Biochemist: The target is a transcription factor zinc-finger domain-containing protein from Methanomicrobiales: MNGVNSCPRCSGHAVFKIEPSGRSHKSGYFQCPNCGLKLGEVVATNAVPDSAIQEYAAISWDRKAQRWRPEDE

The starting nanobody, numbered sequentially: QVQLQESGGGLVQAGGSLRLSCAASGTDTGVNHAGWYRQAPGKERELVASINPGFGASYADSVKGRFTISRDNAKNTVYLQMNSLKPEDTAVYYCAVYDFSGLENGKARDYWGQGTQVTVSS

Modelled complex:
């Protein structure tokens, strides 16, 4: 559940990050620490639990990683 | 429109129990991702319990072992079973549902009930 598919660019292991997005929102996403690829961003109000954001961001990463191609950059 | 209706609050003696219900309507995603929050006068709203398909249930330290979140997807209802209640649990309790089906941009939405008062007397 906390794991995601390997980074489609470099096969690294993406990690979940969360950061402020303005005063009332936050952004959660997975990012590969080896190559920097960022996929699966979820924006939510500050009230939404980080765990719920992480769960959906992981799903979003897997979907986008499955379709990722070098020319999409 | 998503609408949430809480029920089950009231006045109870310390040590007692209450079961809160939150019925959702108008939702495409049901109550798969939901939480209970509380706000006492003069304090910030705090997350008490949340439930997700992948992570399951999570609880604030102050309620672990006493409160249980659950859901019935057939009824689109989220519950909070509150046992061994303490005066410190006195607050307005709000349910929330988080909707991650915001299709185009991964933008989550959160929907809130109006709240139900829980008062625990010593």
């Amino acid at each position: 559940m906390n794991g995601v598919n390997s980074c489609p660019r470099c096969s690294g292991h993406a990690v979940f990050k969360i950061e402020p997005s303005g005063r009332s929102h936050k952004s959660g996403y997975f990012q590969c620490p080896n190559c920097g690829l960022k996929l699966g961003e979820v924006v939510a109000t500050n009230a939404v639990p980080d765990s719920a954001i992480q769960e959906y961001a992981a799903i979003s990463w897997d979907r986008k990683a499955q379709r990722w191609r070098p020319e999409d950059e | 429109q998503v609408q949430l209706q809480e029920s089950g609050g009231g006045l109870v003696q310390a040590g007692g129990s209450l079961r809160l219900s939150c019925a959702a309507s108008g939702t495409d995603t049901g109550v798969n991702h939901a939480g209970w929050y509380r706000q006492a006068p003069g304090k910030e709203r705090e997350l008490v319990a949340s439930i997700n398909p992948g992570f399951g249930a999570s609880y604030a330290d102050s309620v672990k072992g006493r409160f249980t979140i659950s859901r019935d997807n057939a009824k689109n209802t989220v519950y909070l079973q509150m046992n061994s209640l303490k005066p410190e649990d006195t607050a307005v309790y709000y349910c929330a549902v988080y909707d991650f089906s915001g299709l185009e941009n991964g933008k989550a939405r959160d929907y809130w009930g109006q709240g139900t008062q829980v008062t625990v007397s010593s």

Structural biologist: All the structures and binding effects here come from computation rather than measurement.

Biochemist: The first step is P53N/G106R/D110N. The binder's Pro53 grazes target Glu55, Gly106 pairs backbones with target Val43, and Asp110 hydrogen-bonds to target Thr45 and touches Val48. Is association less stable?

Structural biologist: Yes, far less, as predicted. No reliable complex emerges, and no single substitution can be blamed.

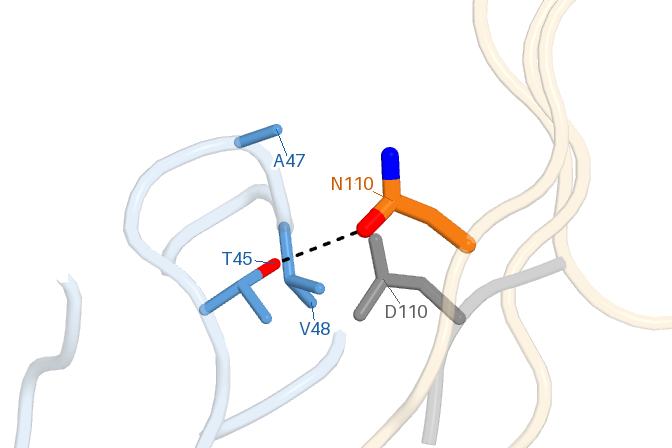
D110N beside target Thr45, Ala47 and Val48, with the old side chain gray, the new orange and the target blue. Dashes in these pictures mark polar contacts in a single prediction; a bond that most other predictions lack is treated as absent in the text.

Biochemist: Would ordering P53S alone, at that light CDR2 contact, give me a better binder?

Structural biologist: No, an equivalent one is predicted. Serine hydrogen-bonds to target Glu55, but the binder's Gly54 and Phe55 lose contacts, perhaps cancelling the gain. We keep proline.

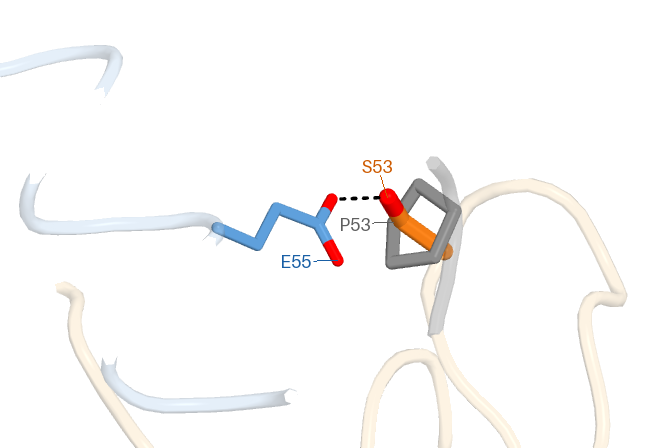
P53S beside target Glu55.

Biochemist: In CDR3, Tyr98 rests on target Val48 and Pro49, Phe100 on target Val42, Ala52, Ile53 and Tyr56, and Ala108 on target Ala44 while pairing backbones with Val43. Does Y98V/F100M/A108L improve the binder?

Structural biologist: No, it's predicted to be far worse, with no dependable pose. Losing two rings may be costly, but the effects are entangled.

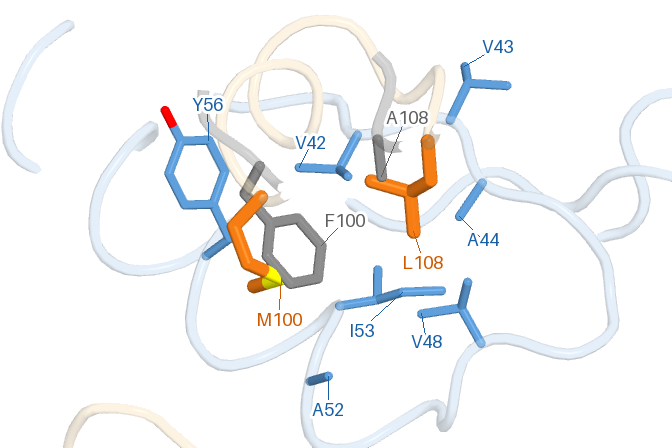
F100M/A108L laid onto the earlier pose, near target Val42, Ala44 and Tyr56.

Biochemist: Is the interaction likely to be reinforced by Y98F, over target Val48 and Pro49?

Structural biologist: No, it's predicted to stay about as it is. Phenylalanine keeps both contacts, so the hydroxyl seems dispensable. Tyrosine stays.

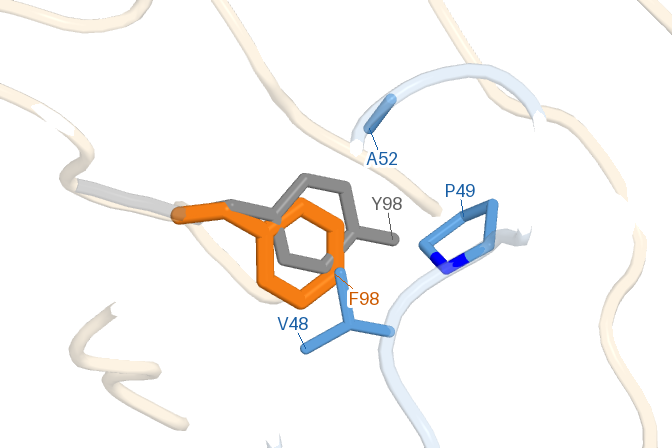
Y98F beside target Val48 and Pro49.

Biochemist: In the model, does Y98V alone tighten or loosen the complex?

Structural biologist: It loosens it greatly, leaving no trustworthy pose. Valine is hydrophobic, but probably too short to cover that surface as a ring does.

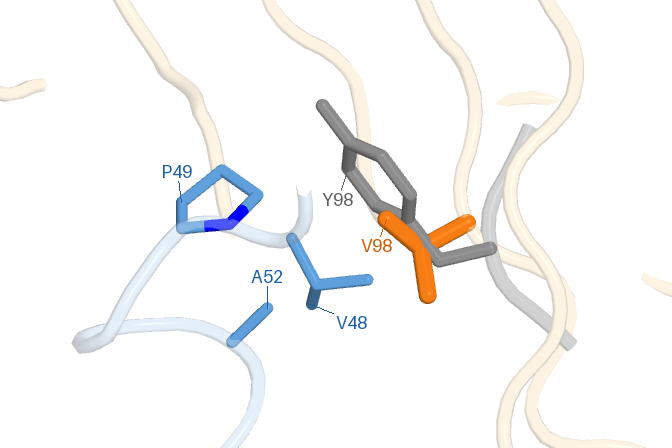
Y98V beside target Val48 and Pro49.

Biochemist: Does F100I, replacing the ring amid target Val42, Ala52, Ile53 and Tyr56, destabilize the association?

Structural biologist: Yes, predicted stability falls. Isoleucine touches only Tyr56, and the backbone hydrogen bond to that residue goes. The broad ring presumably fills this hydrophobic patch better.

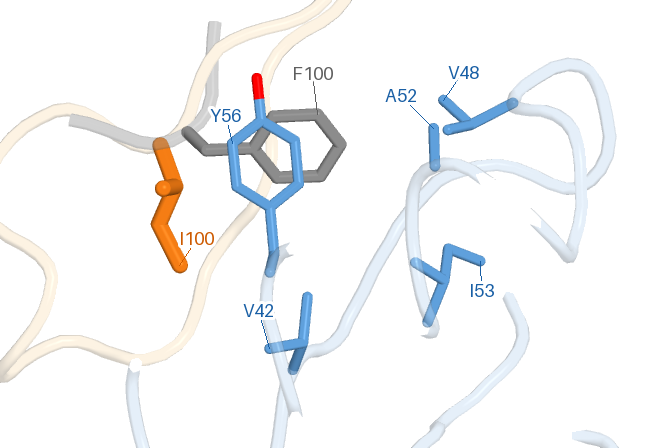
F100I among target Val42, Ala52, Ile53 and Tyr56.

Biochemist: Asn52 in CDR2 touches target Ala52. Would ordering N52I get me a better binder?

Structural biologist: Yes, by prediction, and it becomes the current lead. Isoleucine lies against Ser51, Ala52 and Glu55 on the target's helix, where a nonpolar side chain probably fits more snugly. The binder's His33 also gains hydrogen bonds to target Glu55 and Tyr56.

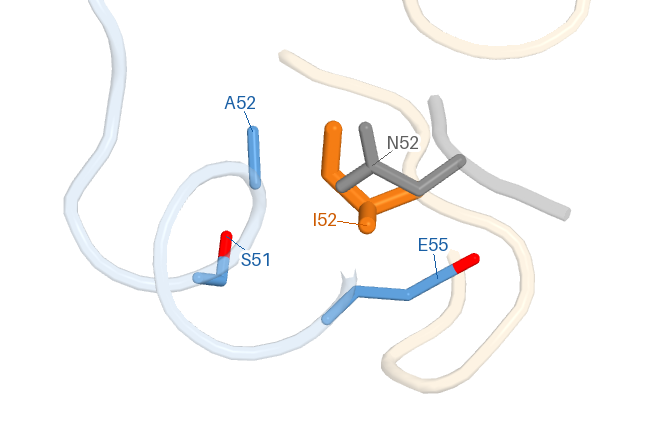
N52I beside target Ser51, Ala52 and Glu55.

Biochemist: Does Y98R, at the ring covering target Val48 and Pro49, improve on that lead?

Structural biologist: No, the prediction is far worse, without a credible complex. Arginine has length, but its charge probably suits this nonpolar surface poorly.

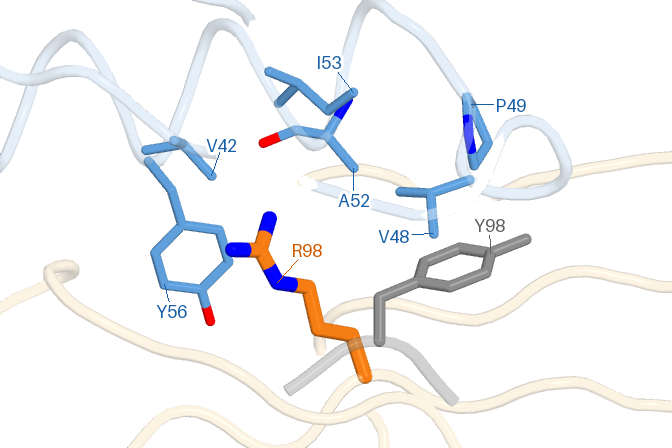
Y98R laid onto the earlier pose, near target Val48 and Pro49.

Biochemist: Ser50 in CDR2 just brushes target Pro49. Is S50L likely to reinforce the interaction?

Structural biologist: No, it's predicted to undermine it severely, and no reliable pose remains. There may be too little room for leucine.

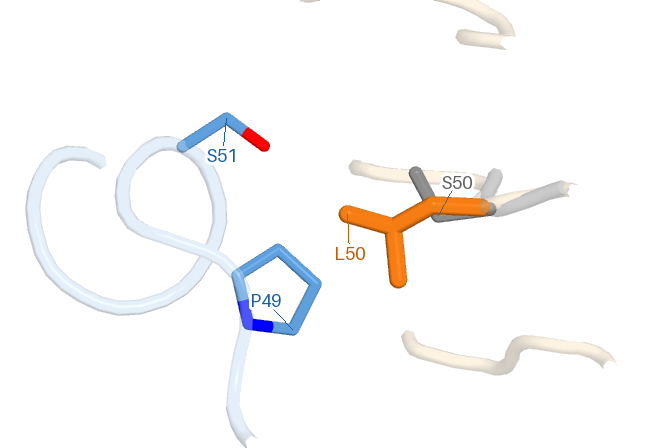
S50L laid onto the earlier pose, near target Pro49 and Ser51.

Biochemist: The binder's Phe55 touches target Met1, Ser51 and Gln54, while Tyr98 and Ala108 keep their original partners. Does F55V/Y98N/A108T tighten or loosen the modelled complex?

Structural biologist: It loosens it sharply, with no convincing pose. Losing the ring at 98 could be enough, so we learn little about the other two.

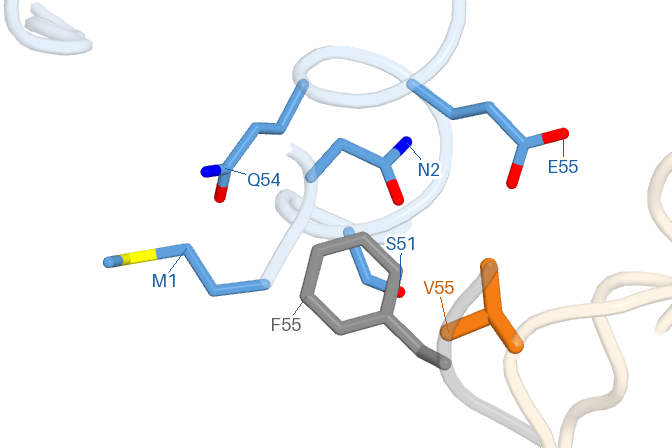
F55V laid onto the earlier pose, near target Met1, Ser51 and Gln54.

Biochemist: Does I52Y/F100M/D110Q make association less stable? It alters the binder's Ile52 and Phe100, both against the target helix, and Asp110, bonded to target Thr45.

Structural biologist: Yes, far less in the prediction, which finds no dependable arrangement. Three contact points change together, so the cause is unresolved.

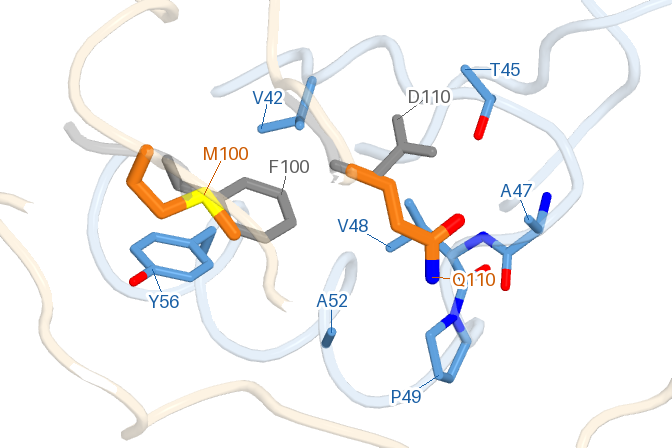
F100M/D110Q laid onto the earlier pose, near target Thr45, Ala52 and Tyr56.

Biochemist: Leu103 in CDR3 leans on target Tyr56. Would ordering F55L/L103R/D110Y, which also changes the contacts with target Met1 and Thr45, give me a better binder?

Structural biologist: No, a far worse one is expected, with no reliable pose. Lost packing or the lost aspartate could each contribute.

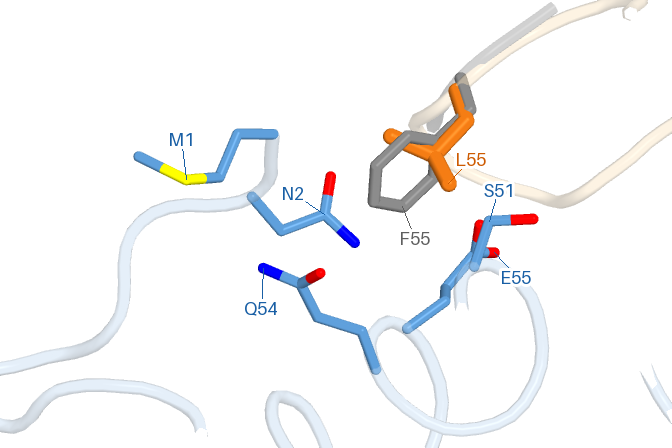
F55L laid onto the earlier pose, near target Met1, Ser51 and Gln54.

Biochemist: Does A108I make a better binder? The alanine touches target Ala44 and pairs backbones with Val43.

Structural biologist: Yes, a far better one in the model, and it's now the current lead. Isoleucine keeps those contacts and reaches target Val42, Val48, Ile53 and Tyr56, apparently filling a hydrophobic hollow between strand and helix. Its branched shape also suits an extended backbone. The binder's Leu103 gains contact with target Arg63.

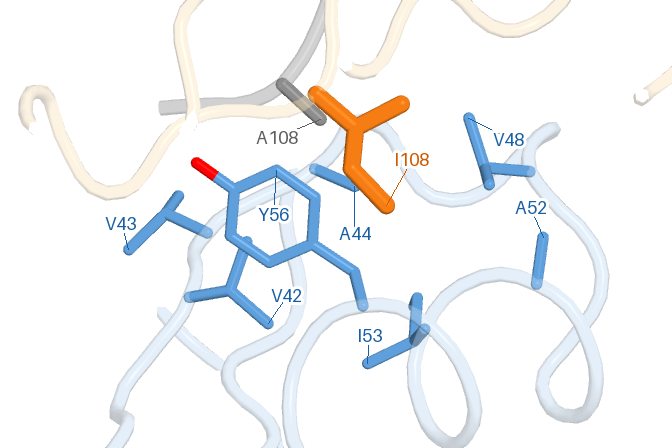
A108I among target Val42, Val43, Ala44, Val48, Ile53 and Tyr56.

Biochemist: The binder's Pro53 grazes target Glu55, Gly54 bonds to that glutamate through its backbone, and Leu103 touches target Tyr56, Ile59 and Arg63. Is P53I/G54S/L103I likely to reinforce the interaction?

Structural biologist: Yes, reinforcement is predicted, and all three join the current lead. Ser54 adds a hydrogen bond to target Glu55, while both isoleucines keep their predecessors' contacts. Elsewhere, the binder's Phe55 gains target Met1, His33 loses its bond to target Glu55, and Ile108 leaves target Ala44. The serine may help, but its share isn't isolated.

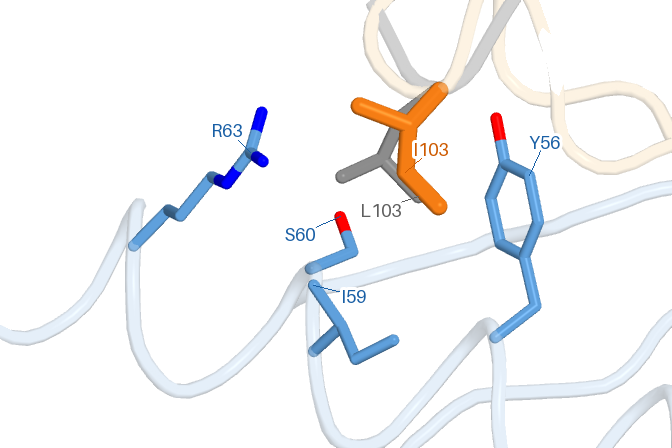
L103I beside target Tyr56, Ile59 and Arg63.

Biochemist: Asp110 in CDR3 still hydrogen-bonds to target Thr45 and touches Val48. Does D110P tighten or loosen the modelled complex?

Structural biologist: It loosens it greatly. Proline keeps only Val48, and a new salt bridge from binder Glu104 to target Lys64 doesn't compensate. Losing the Thr45 bond probably matters, and proline may also strain the backbone.

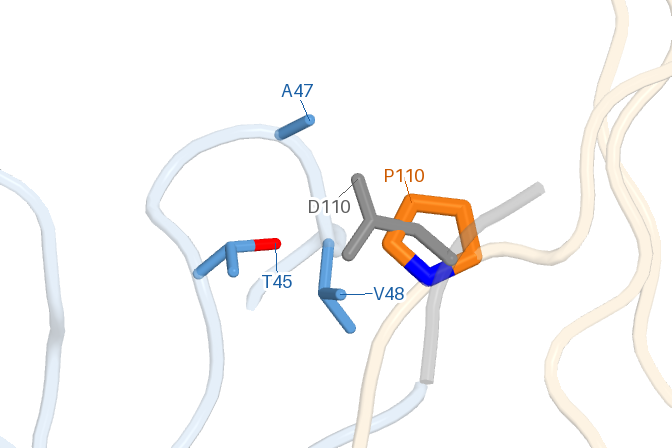
D110P beside target Thr45, Ala47 and Val48.

Biochemist: The binder's Ser50 brushes target Pro49, Ile52 lies on the target helix, and Gly106 makes backbone bonds to target Val43 and Tyr56. Does S50F/I52F/G106A destabilize the association?

Structural biologist: Yes, severely by prediction, with no credible pose. Crowding at 50 would fit the leucine result, though all three add bulk.

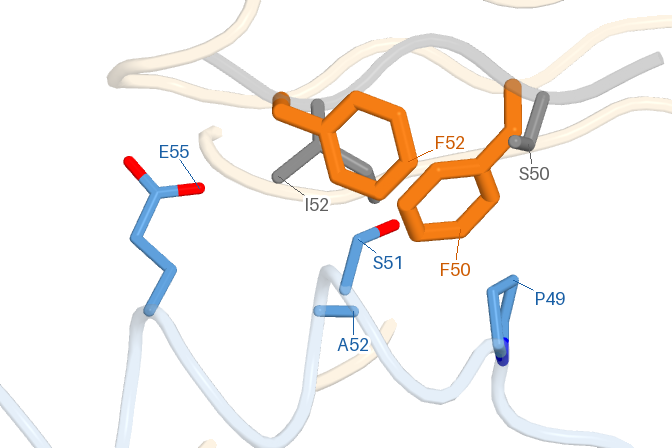
I52F/S50F laid onto the earlier pose, near target Pro49, Ser51, Ala52 and Glu55.

Biochemist: Which design comes out best overall?

Structural biologist: The one carrying N52I/P53I/G54S/L103I/A108I, predicted to bind far better than the start, with a confidently modelled interface: QVQLQESGGGLVQAGGSLRLSCAASGTDTGVNHAGWYRQAPGKERELVASIIISFGASYADSVKGRFTISRDNAKNTVYLQMNSLKPEDTAVYYCAVYDFSGIENGKIRDYWGQGTQVTVSS

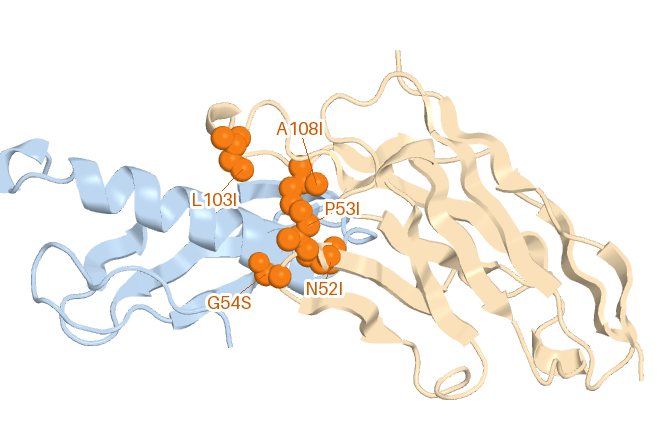
The whole final complex, target pale blue and binder pale orange, with side chains that differ from the start as orange spheres.

Biochemist: So what does this target want from a binder?

Structural biologist: The predictions favor well-fitted hydrophobic side chains against its helix and neighboring strand. In CDR3, that means isoleucine at 108, reaching target Val42, Val48 and Ile53, an aromatic ring at 98 over target Val48 and Pro49, and phenylalanine at 100 against target Tyr56. In CDR2, it means isoleucine at 52. The best design also packs Phe55 against target Met1 and Ile103 against target Ile59 and Arg63, though neither is tested alone.

Polar anchors surround this core: binder Asp110 to target Thr45, Ser54 to target Glu55, and the backbones of Gly106 and Ile108 to target Val43. In the framework, Tyr37 and Trp112 hold target Ala47.

The predictions argue against bulk at binder position 50, a short or charged residue at 98, isoleucine at 100 and proline at 110. Replacing Gly106 fares badly too, but only alongside other substitutions, so that warning is less certain.